Engineer: How does a minibinder cover a site where exposed hydrophobic side chains lie among acidic groups and backbone that needs hydrogen-bond partners? The target is a DUF1877 family protein from Actinomycetes.

Target sequence: MGEMNIVFAAPDDETAIAELGDWLGRPPVHNDDKLRPELLAELEALLTGRDSQEIAADPRHCVQITEIFNEDAGVVEAGLVTVTDTLTHALAVADTEALSAAAAAWSHGEYAVQGLAIVARHAAAHGHHMYSFWYF

Starting binder: QFFNPYLYPQFAKSGKILEYKIAMKYRRLFFIKERNGGKMSPEDKAEYERLMREIEELKKERDALQ

A model of the two together, with the target as the first chain:
């Protein structure tokens, strides 16, 4: 089963929800699959040294702010989750060497670090937050 | 700078085009779901249900390509 992810930057939760299609269709975005909460926590820990329990308790760590529930199947089939500001900032300010070191150590694909950093830099430049739209 | 899947027939039948179509329909679903504080008119409910069916059909088409 593939879990699709589209990571983007938006000013706030309300705007991310209300204008979701605009953000999904407008670069920079990062397309990924199976970009699970534990992978994002791992990457944040690699870039910042932040404790895993502190990351898991962060009020922006993969918090689902909207969803599509399929009543016939009895499951949530799509949703929008937040990304911590600490991870977003760390990705935005990391130089090439730091990103390469994190990519080498991370359990997920190396290209994902570069794609996430592009979105994070855009977020930092505009005072935005990062979000991940997911669906099955 | 805008991607137009209909200018690239090969991409029109690829899984990437189907994922793009699915994502755009979810965009509309989230908009309908969230506007007016989640209170949907009969017209909004009908559009929501139609989009859910269209997404399901697109997912079937996507999954058949695998």
């Amino acid at each position: 089963m593939g879990e699709m992810n589209i990571v983007f930057a938006a000013p706030d939760d309300e705007t991310a929800i209300a204008e979701l299609g605009d953000w999904l269709g407008r670069p920079p975005v990062h397309n990924d699959d199976k970009l699970r909460p534990e992978l994002l926590a791992e990457l944040e820990a690699l870039l910042t040294g932040r404790d895993s329990q502190e990351i898991a308790a962060d009020p922006r760590h993969c918090v689902q702010i909207t969803e599509i529930f399929n009543e016939d199947a009895g499951v949530v089939e799509a949703g929008l989750v937040t990304v911590t500001d600490t991870l977003t900032h760390a990705l935005a300010v990391a130089d090439t060497e730091a990103l390469s070191a994190a990519a080498a150590a991370w359990s997920h694909g190396e290209y994902a670090v570069q794609g996430l950093a592009i979105v994070a830099r855009h977020a930092a430049a505009h005072g935005h937050h990062m979000y991940s739209f997911w669906y099955f | 700078q805008f991607f137009n899947p209909y200018l690239y027939p090969q991409f029109a039948k690829s899984g990437k085009i189907l994922e793009y179509k699915i994502a755009m329909k979810y965009r509309r679903l989230f908009f309908i779901k969230e506007r007016n504080g989640g209170k949907m008119s009969p017209e909004d409910k009908a559009e929501y249900e139609r989009l859910m069916r269209e997404i399901e059909e697109l997912k079937k088409e996507r999954d058949a390509l695998q």

Analyst: This 66-residue binder mainly lays its second helix across the target's strands. All structures and binding verdicts here come from computation, not experiment.

Engineer: What does F30Y+Y48R do to the binder?

Analyst: Phe30 sits among target Leu20, Ile68, Ala78 and Phe133, and binder Tyr48 also touches that isoleucine. The mutant scores far below the start, which remains the baseline. It has no reliable placement; burying a hydroxyl or putting charge beside target Ile68 could be responsible.

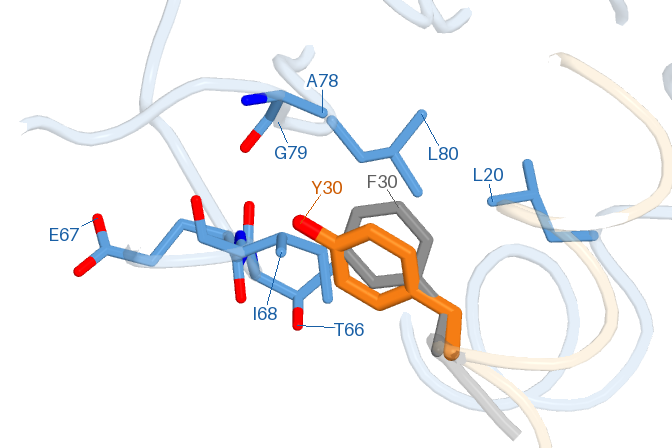
F30Y on the earlier pose near target Leu20, Ile68 and Ala78, with the old side chain gray, the new orange and target residues blue. In every panel, a dashed line is a polar contact in that particular model; only those that persist from model to model count as bonds in the text.

Engineer: And S14K+E19D+F31I?

Analyst: Only Glu19 has steady contacts, with target Met4 and Tyr135. The combination is predicted to boost binding and becomes the baseline. Asp19 keeps a hydrogen bond to target Tyr135, while a shifted pose brings binder Tyr20 against target Trp23, Leu24 and Val29. That packing may help, but no edit can take sole credit.

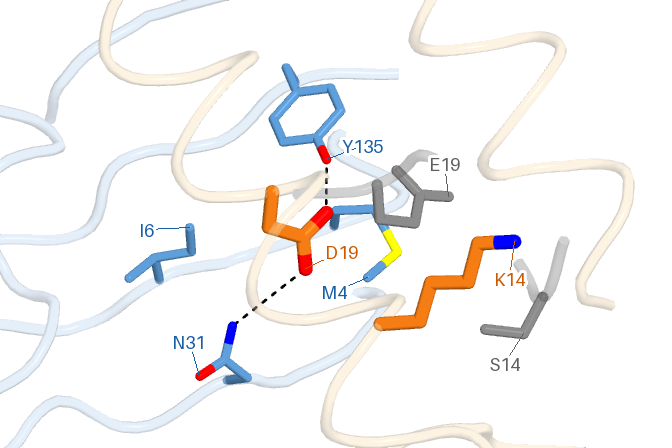
E19D and S14K with target Met4, Ile6, Asn31 and Tyr135.

Engineer: What about P9A+R27A?

Analyst: Pro9 has no steady partner; Arg27 touches target Ala18 and Leu20. This mutant is predicted to bind more tightly and is carried forward. Ala27 only grazes the target, and the binder resettles with its Asn4 on target Leu24 and its Tyr6 on target Pro27. Removing a long, charged side chain may let it fit this hydrophobic patch better.

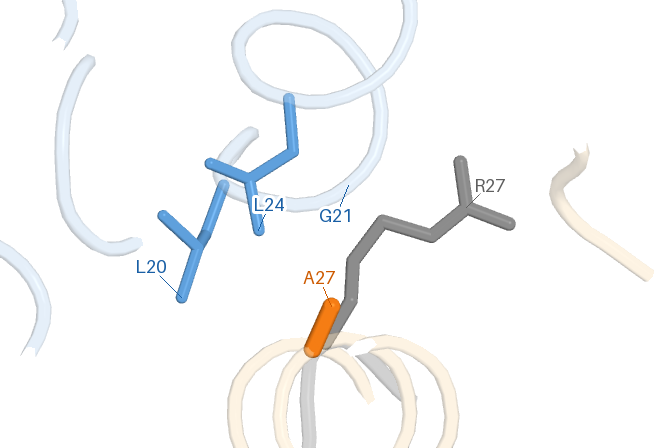
R27A near target Leu20, Gly21 and Leu24, with the old binder on the new pose.

Engineer: How does D19N+F30E+R62V fare?

Analyst: Asp19 contacts target Met4 and Tyr135, Phe30 fills its hydrophobic pocket, and Arg62 brushes target Phe136. The set is computed to be strongly unfavorable. No dependable pose emerges, plausibly because a carboxylate must shed water to enter that pocket.

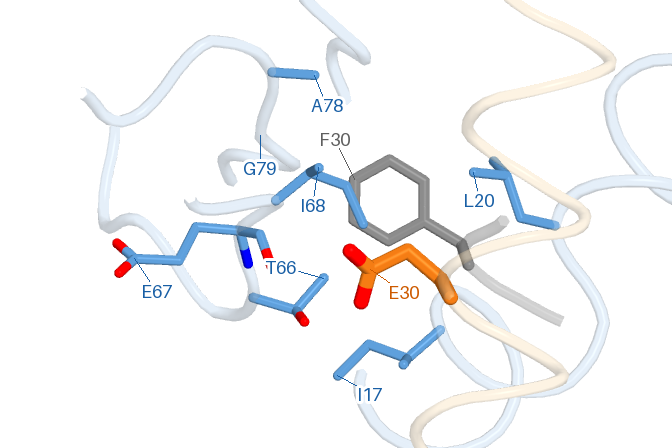
F30E on the earlier pose, with target Leu20, Thr66 and Ile68.

Engineer: And F30S+K59H?

Analyst: Phe30 is the pocket residue again; Lys59 forms a salt bridge with target Glu77 and a hydrogen bond to target Phe136's backbone. The mutant scores far below the baseline. Its placement is uncertain, but serine would underfill the pocket, and histidine is shorter than lysine and mostly neutral.

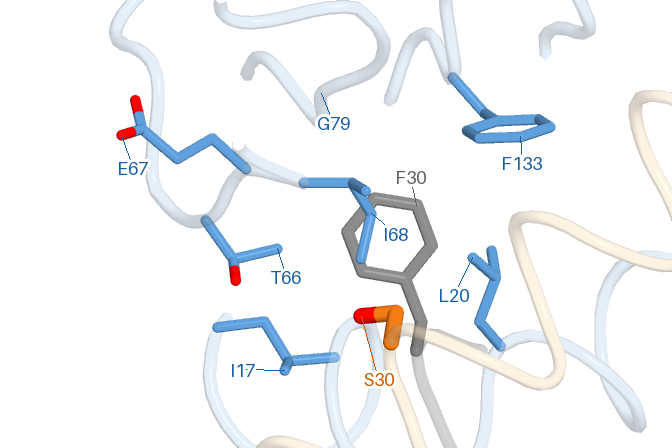
F30S on the earlier pose, with target Leu20, Ile68 and Phe133.

Engineer: What happens with K14L+F30R+K59A?

Analyst: Besides those two residues, this replaces Lys14, which now hydrogen-bonds to target Asn31. It is predicted to diminish binding greatly, with no convincing pose. Arginine probably suits the pocket poorly, although every Phe30 replacement comes with other edits.

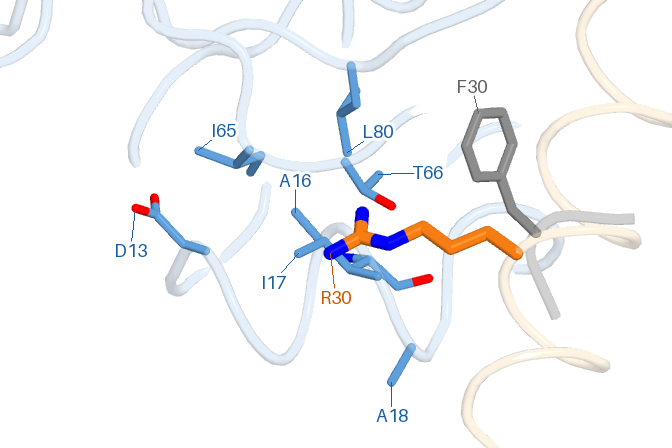
F30R on the earlier pose, with target Ile17, Thr66 and Leu80.

Engineer: What about K16L+M52K?

Analyst: Lys16 rests on target Met4, and Met52 on target Ile68 and Asn70. The mutant is predicted to bind more weakly. Lys52 gains a salt bridge to target Glu77 and a hydrogen bond to target Phe69's backbone, but binder Glu56 now lies near that same glutamate, and Leu16 hardly reaches target Met4. Repulsion and lost packing may outweigh the new bonds.

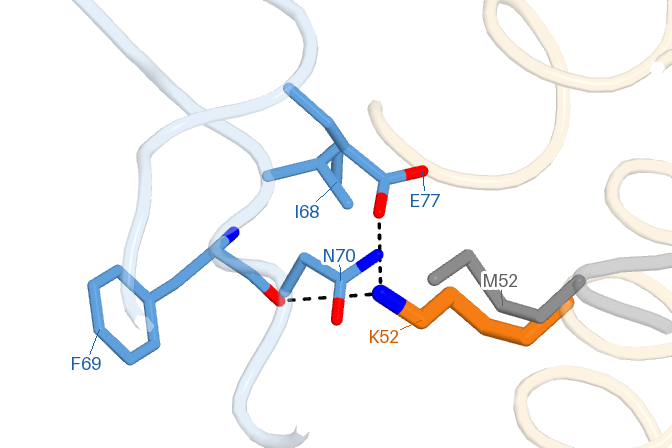
M52K with target Ile68, Phe69, Asn70 and Glu77.

Engineer: And N4S+Q10N+I31L?

Analyst: Asn4 hydrogen-bonds to the target backbone at Leu24, Gln10 does so at Val29 and Asn31, and Ile31 skims target Ala18 and Gly21. The mutant scores about level with the baseline and is not kept. All three new residues make only glancing contact, perhaps offset by binder Met24 meeting target Gly21.

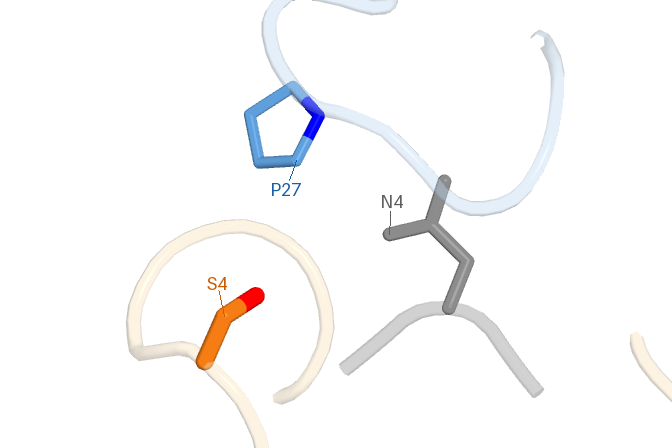
N4S near target Pro27, with the old binder on the new pose.

Engineer: What does N4S+Y6M do?

Analyst: Asn4 has that backbone bond, and Tyr6 lies against target Pro27 and Val29. The pair is predicted to boost binding greatly and becomes the baseline. Ser4 keeps the bond, and Met6 adds target Pro28. Binder Leu7, Ile31 and Lys33 gain target Leu24, Leu20 and Glu67, respectively. Flexible methionine may follow the target loop better, though its effect is not isolated.

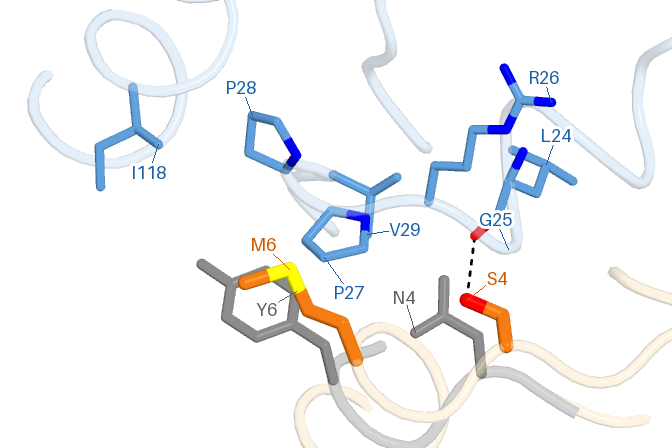
Y6M and N4S with target Leu24, Pro27, Pro28 and Val29.

Engineer: How about L7Y+R62N?

Analyst: Leu7 nestles among target Ile6, Leu24 and Val29; Arg62 grazes target Phe136. This scores far below the baseline. Neither replacement holds a contact, and the pose shifts, breaking binder Ser4's bond. Tyrosine may be too bulky for leucine's place.

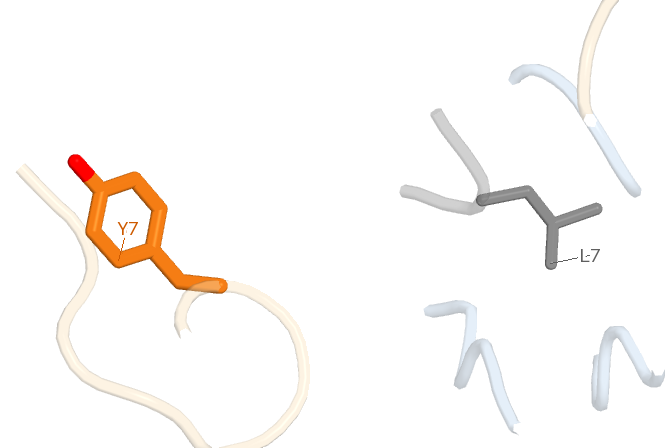
L7Y, with the old binder on the new pose and no target residue drawn.

Engineer: And K14L+D19L?

Analyst: Lys14 hydrogen-bonds to target Asn31, and Asp19's backbone to target Tyr135. The mutant is predicted to bind much more weakly. Leu19 keeps the backbone bond and adds target Met4, but Leu14 loses contact, and binder Leu7 and Gln10 release target Val29. Losing lysine's hydrogen bonds may loosen the first helix.

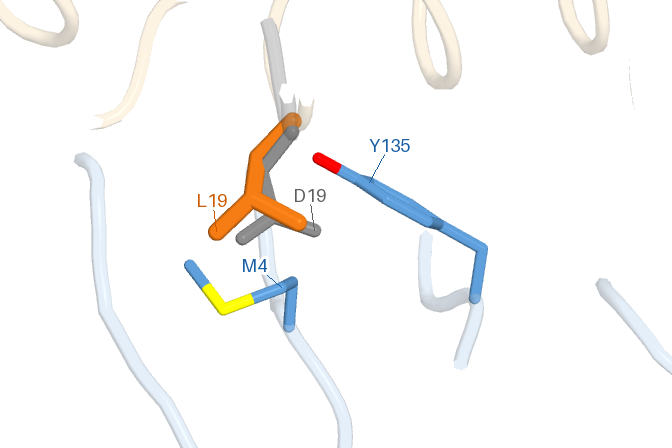
D19L with target Met4 and Tyr135.

Engineer: What about K14L+E34K+R62A?

Analyst: Lys14 and Arg62 sit as before; Glu34 touches target Ile17 and hydrogen-bonds to target Thr66. The set is computed to be highly unfavorable. The pose moves, Leu14 and Ala62 lack partners, and Lys34 merely brushes target Glu14 and Ile17. Lost hydrogen bonds at two separate places are a likely cause.

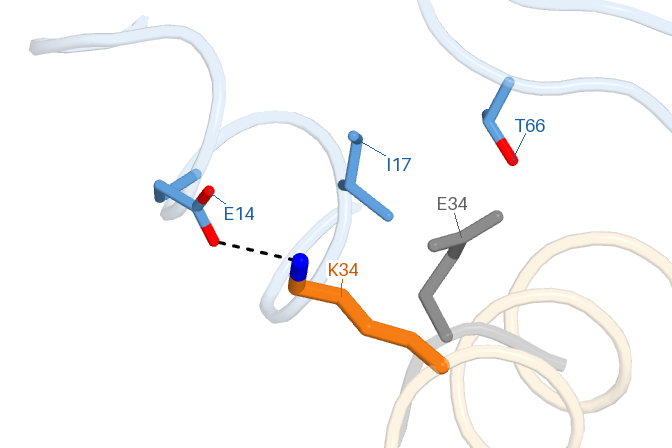
E34K with target Glu14, Ile17 and Thr66.

Engineer: How does L7F+K14M+M24R fare?

Analyst: Leu7 occupies its hydrophobic patch, Lys14 holds target Asn31, and Met24 skims target Leu24. The mutant scores far below the baseline. No replacement makes steady contact, again suggesting that binder position 7 resists rings and position 14 needs a hydrogen-bond donor.

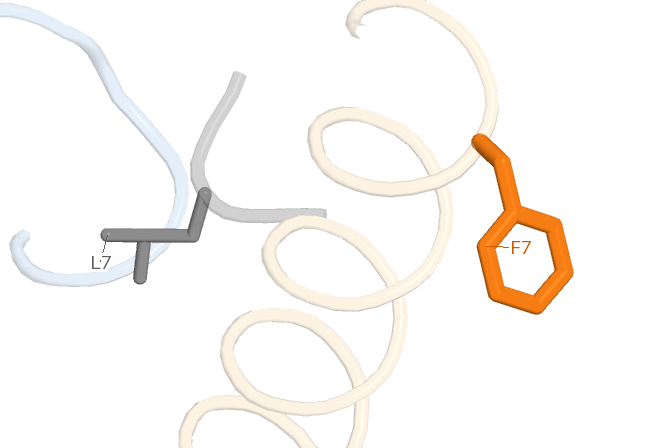
L7F, with the old binder on the new pose and no target residue drawn.

Engineer: And D19M+Y26M?

Analyst: Asp19 bonds to target Tyr135; Tyr26 spans target Ile68, Ala78, Phe133 and Tyr135 and hydrogen-bonds to target Glu77. The pair is predicted to diminish binding sharply. There is no trustworthy pose, possibly because methionine supplies neither tyrosine's flat ring nor its hydroxyl.

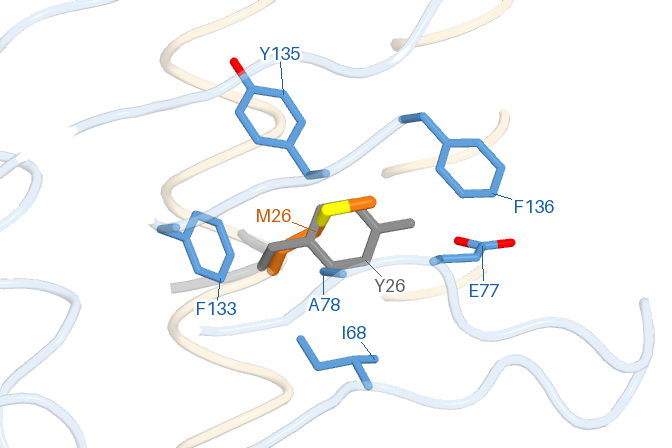
Y26M with target Ile68, Glu77, Phe133 and Tyr135.

Engineer: What does A23T+I55Y do?

Analyst: Ala23 lies against target Phe133 and Tyr135, while Ile55 just reaches target Glu77. The mutant scores far below the baseline and cannot be placed reliably. Branched threonine may crowd the rings, though the added tyrosine could also interfere.

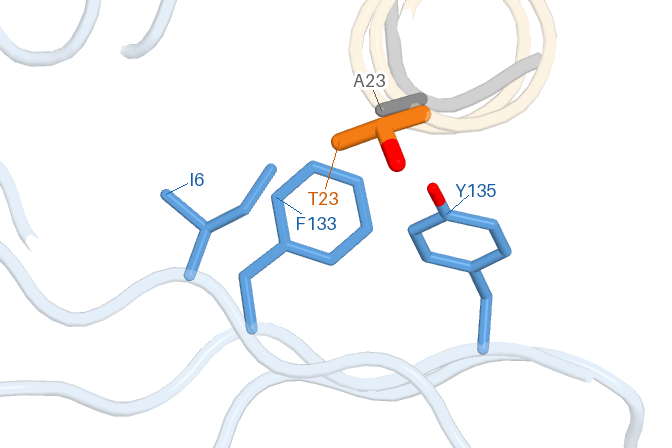
A23T on the earlier pose, with target Ile6, Phe133 and Tyr135.

Engineer: How about A23L+K33M+R62G?

Analyst: Ala23 faces those rings, Lys33 touches target Glu67, and Arg62 grazes target Phe136. This is computed to be very unfavorable. Leu23 adds target Ile6 and Met33 meets target Ile68, but binder Ala27 and Ile31 lose target Leu20. Leucine may wedge the second helix away.

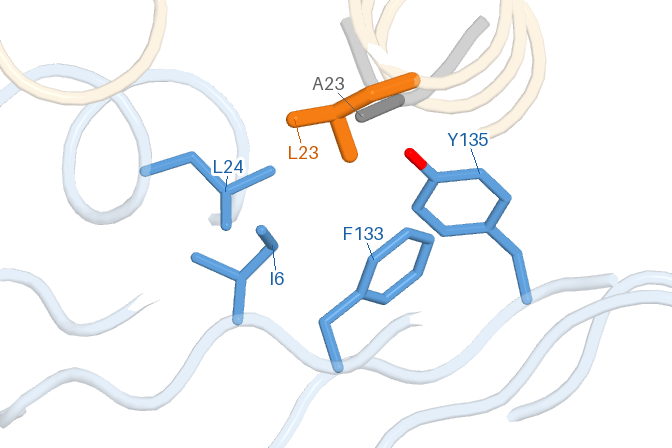
A23L with target Ile6, Leu24, Phe133 and Tyr135.

Engineer: And D19E+A23L?

Analyst: Both original residues contact target Tyr135. The mutant is predicted to bind far more weakly. Glu19 gains packing and a hydrogen bond, yet the same contacts with target Leu20 vanish. That repetition strengthens the case that bulk at binder position 23 props the helix up.

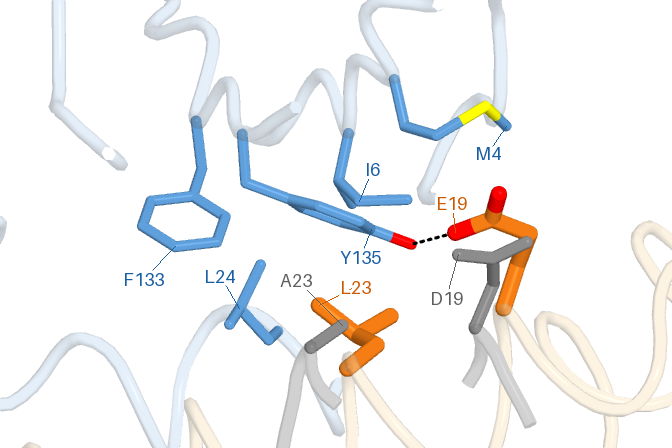
A23L and D19E with target Met4, Ile6, Phe133 and Tyr135.

Engineer: What happens with D19Y+R62W?

Analyst: Asp19 bonds to target Tyr135, and Arg62 brushes target Phe136. The pair scores far below the baseline. Tyr19 adds target Met4, Ile6 and Asn31, and Trp62 finds target Met1, but the pose shifts and binder Phe2, Ser4 and Met6 lose contacts. The local gains seem to cost the binder its N-terminal grip.

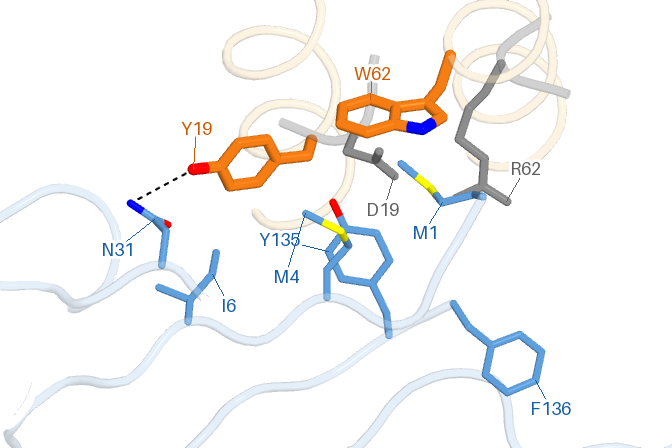
D19Y and R62W with target Met1, Met4, Asn31 and Tyr135.

Engineer: What about K14N+I31Y?

Analyst: Lys14 bonds to target Asn31, and Ile31 rests on target Leu20. The edits are predicted to diminish binding greatly. Asn14 scarcely reaches its partner, Tyr31 only skims target Ala18, and binder Lys33 and Glu34 lose packing. Asparagine may be too short, and tyrosine too large.

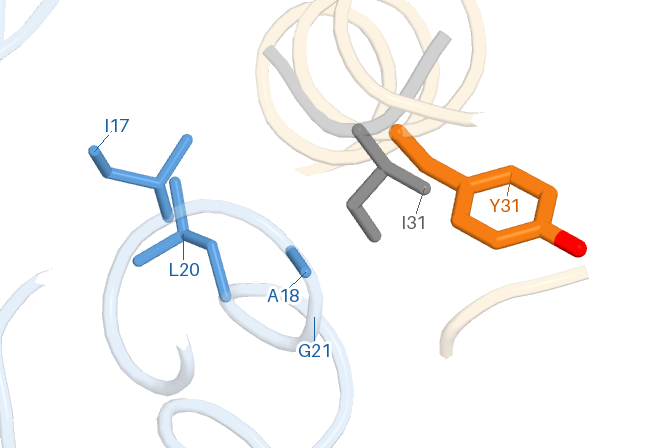
I31Y with target Ile17, Ala18, Leu20 and Gly21.

Engineer: Which design comes out best overall?

Analyst: The one carrying N4S+Y6M+P9A+S14K+E19D+R27A+F31I. It scores far above the start, with a confidently predicted interface.

Final sequence: QFFSPMLYAQFAKKGKILDYKIAMKYARLFIIKERNGGKMSPEDKAEYERLMREIEELKKERDALQ

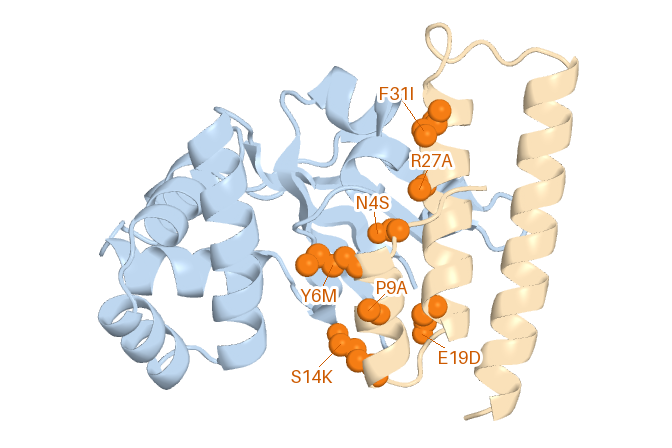
The final complex, with the target pale blue, the binder pale orange and side chains that differ from the start as orange spheres.

Engineer: So what does this target want from a binder?

Analyst: The predictions favor an aromatic center on the binder's second helix: Phe30 in the hydrophobic pocket, and Tyr26 across the strands with its hydroxyl on target Glu77. Small Ala23 and Ala27 appear to let that helix lie close, with binder Ile31 against target Leu20. On the first helix, flexible Met6 and aliphatic Leu7 cover the patch around target Val29.

Around this core, they favor polar groups with sufficient reach: binder Ser4 and Gln10 to the target backbone, Lys14 to target Asn31, Glu34 to target Thr66, and Lys59 to target Glu77. They disfavor polar or charged replacements at binder position 30, bulk at 23, rings at 7, large hydrophobic residues at 19, and losing Lys14. Because the edits come in groups, these preferences are inferences, but added contacts at one position repeatedly fail to compensate for lost packing elsewhere.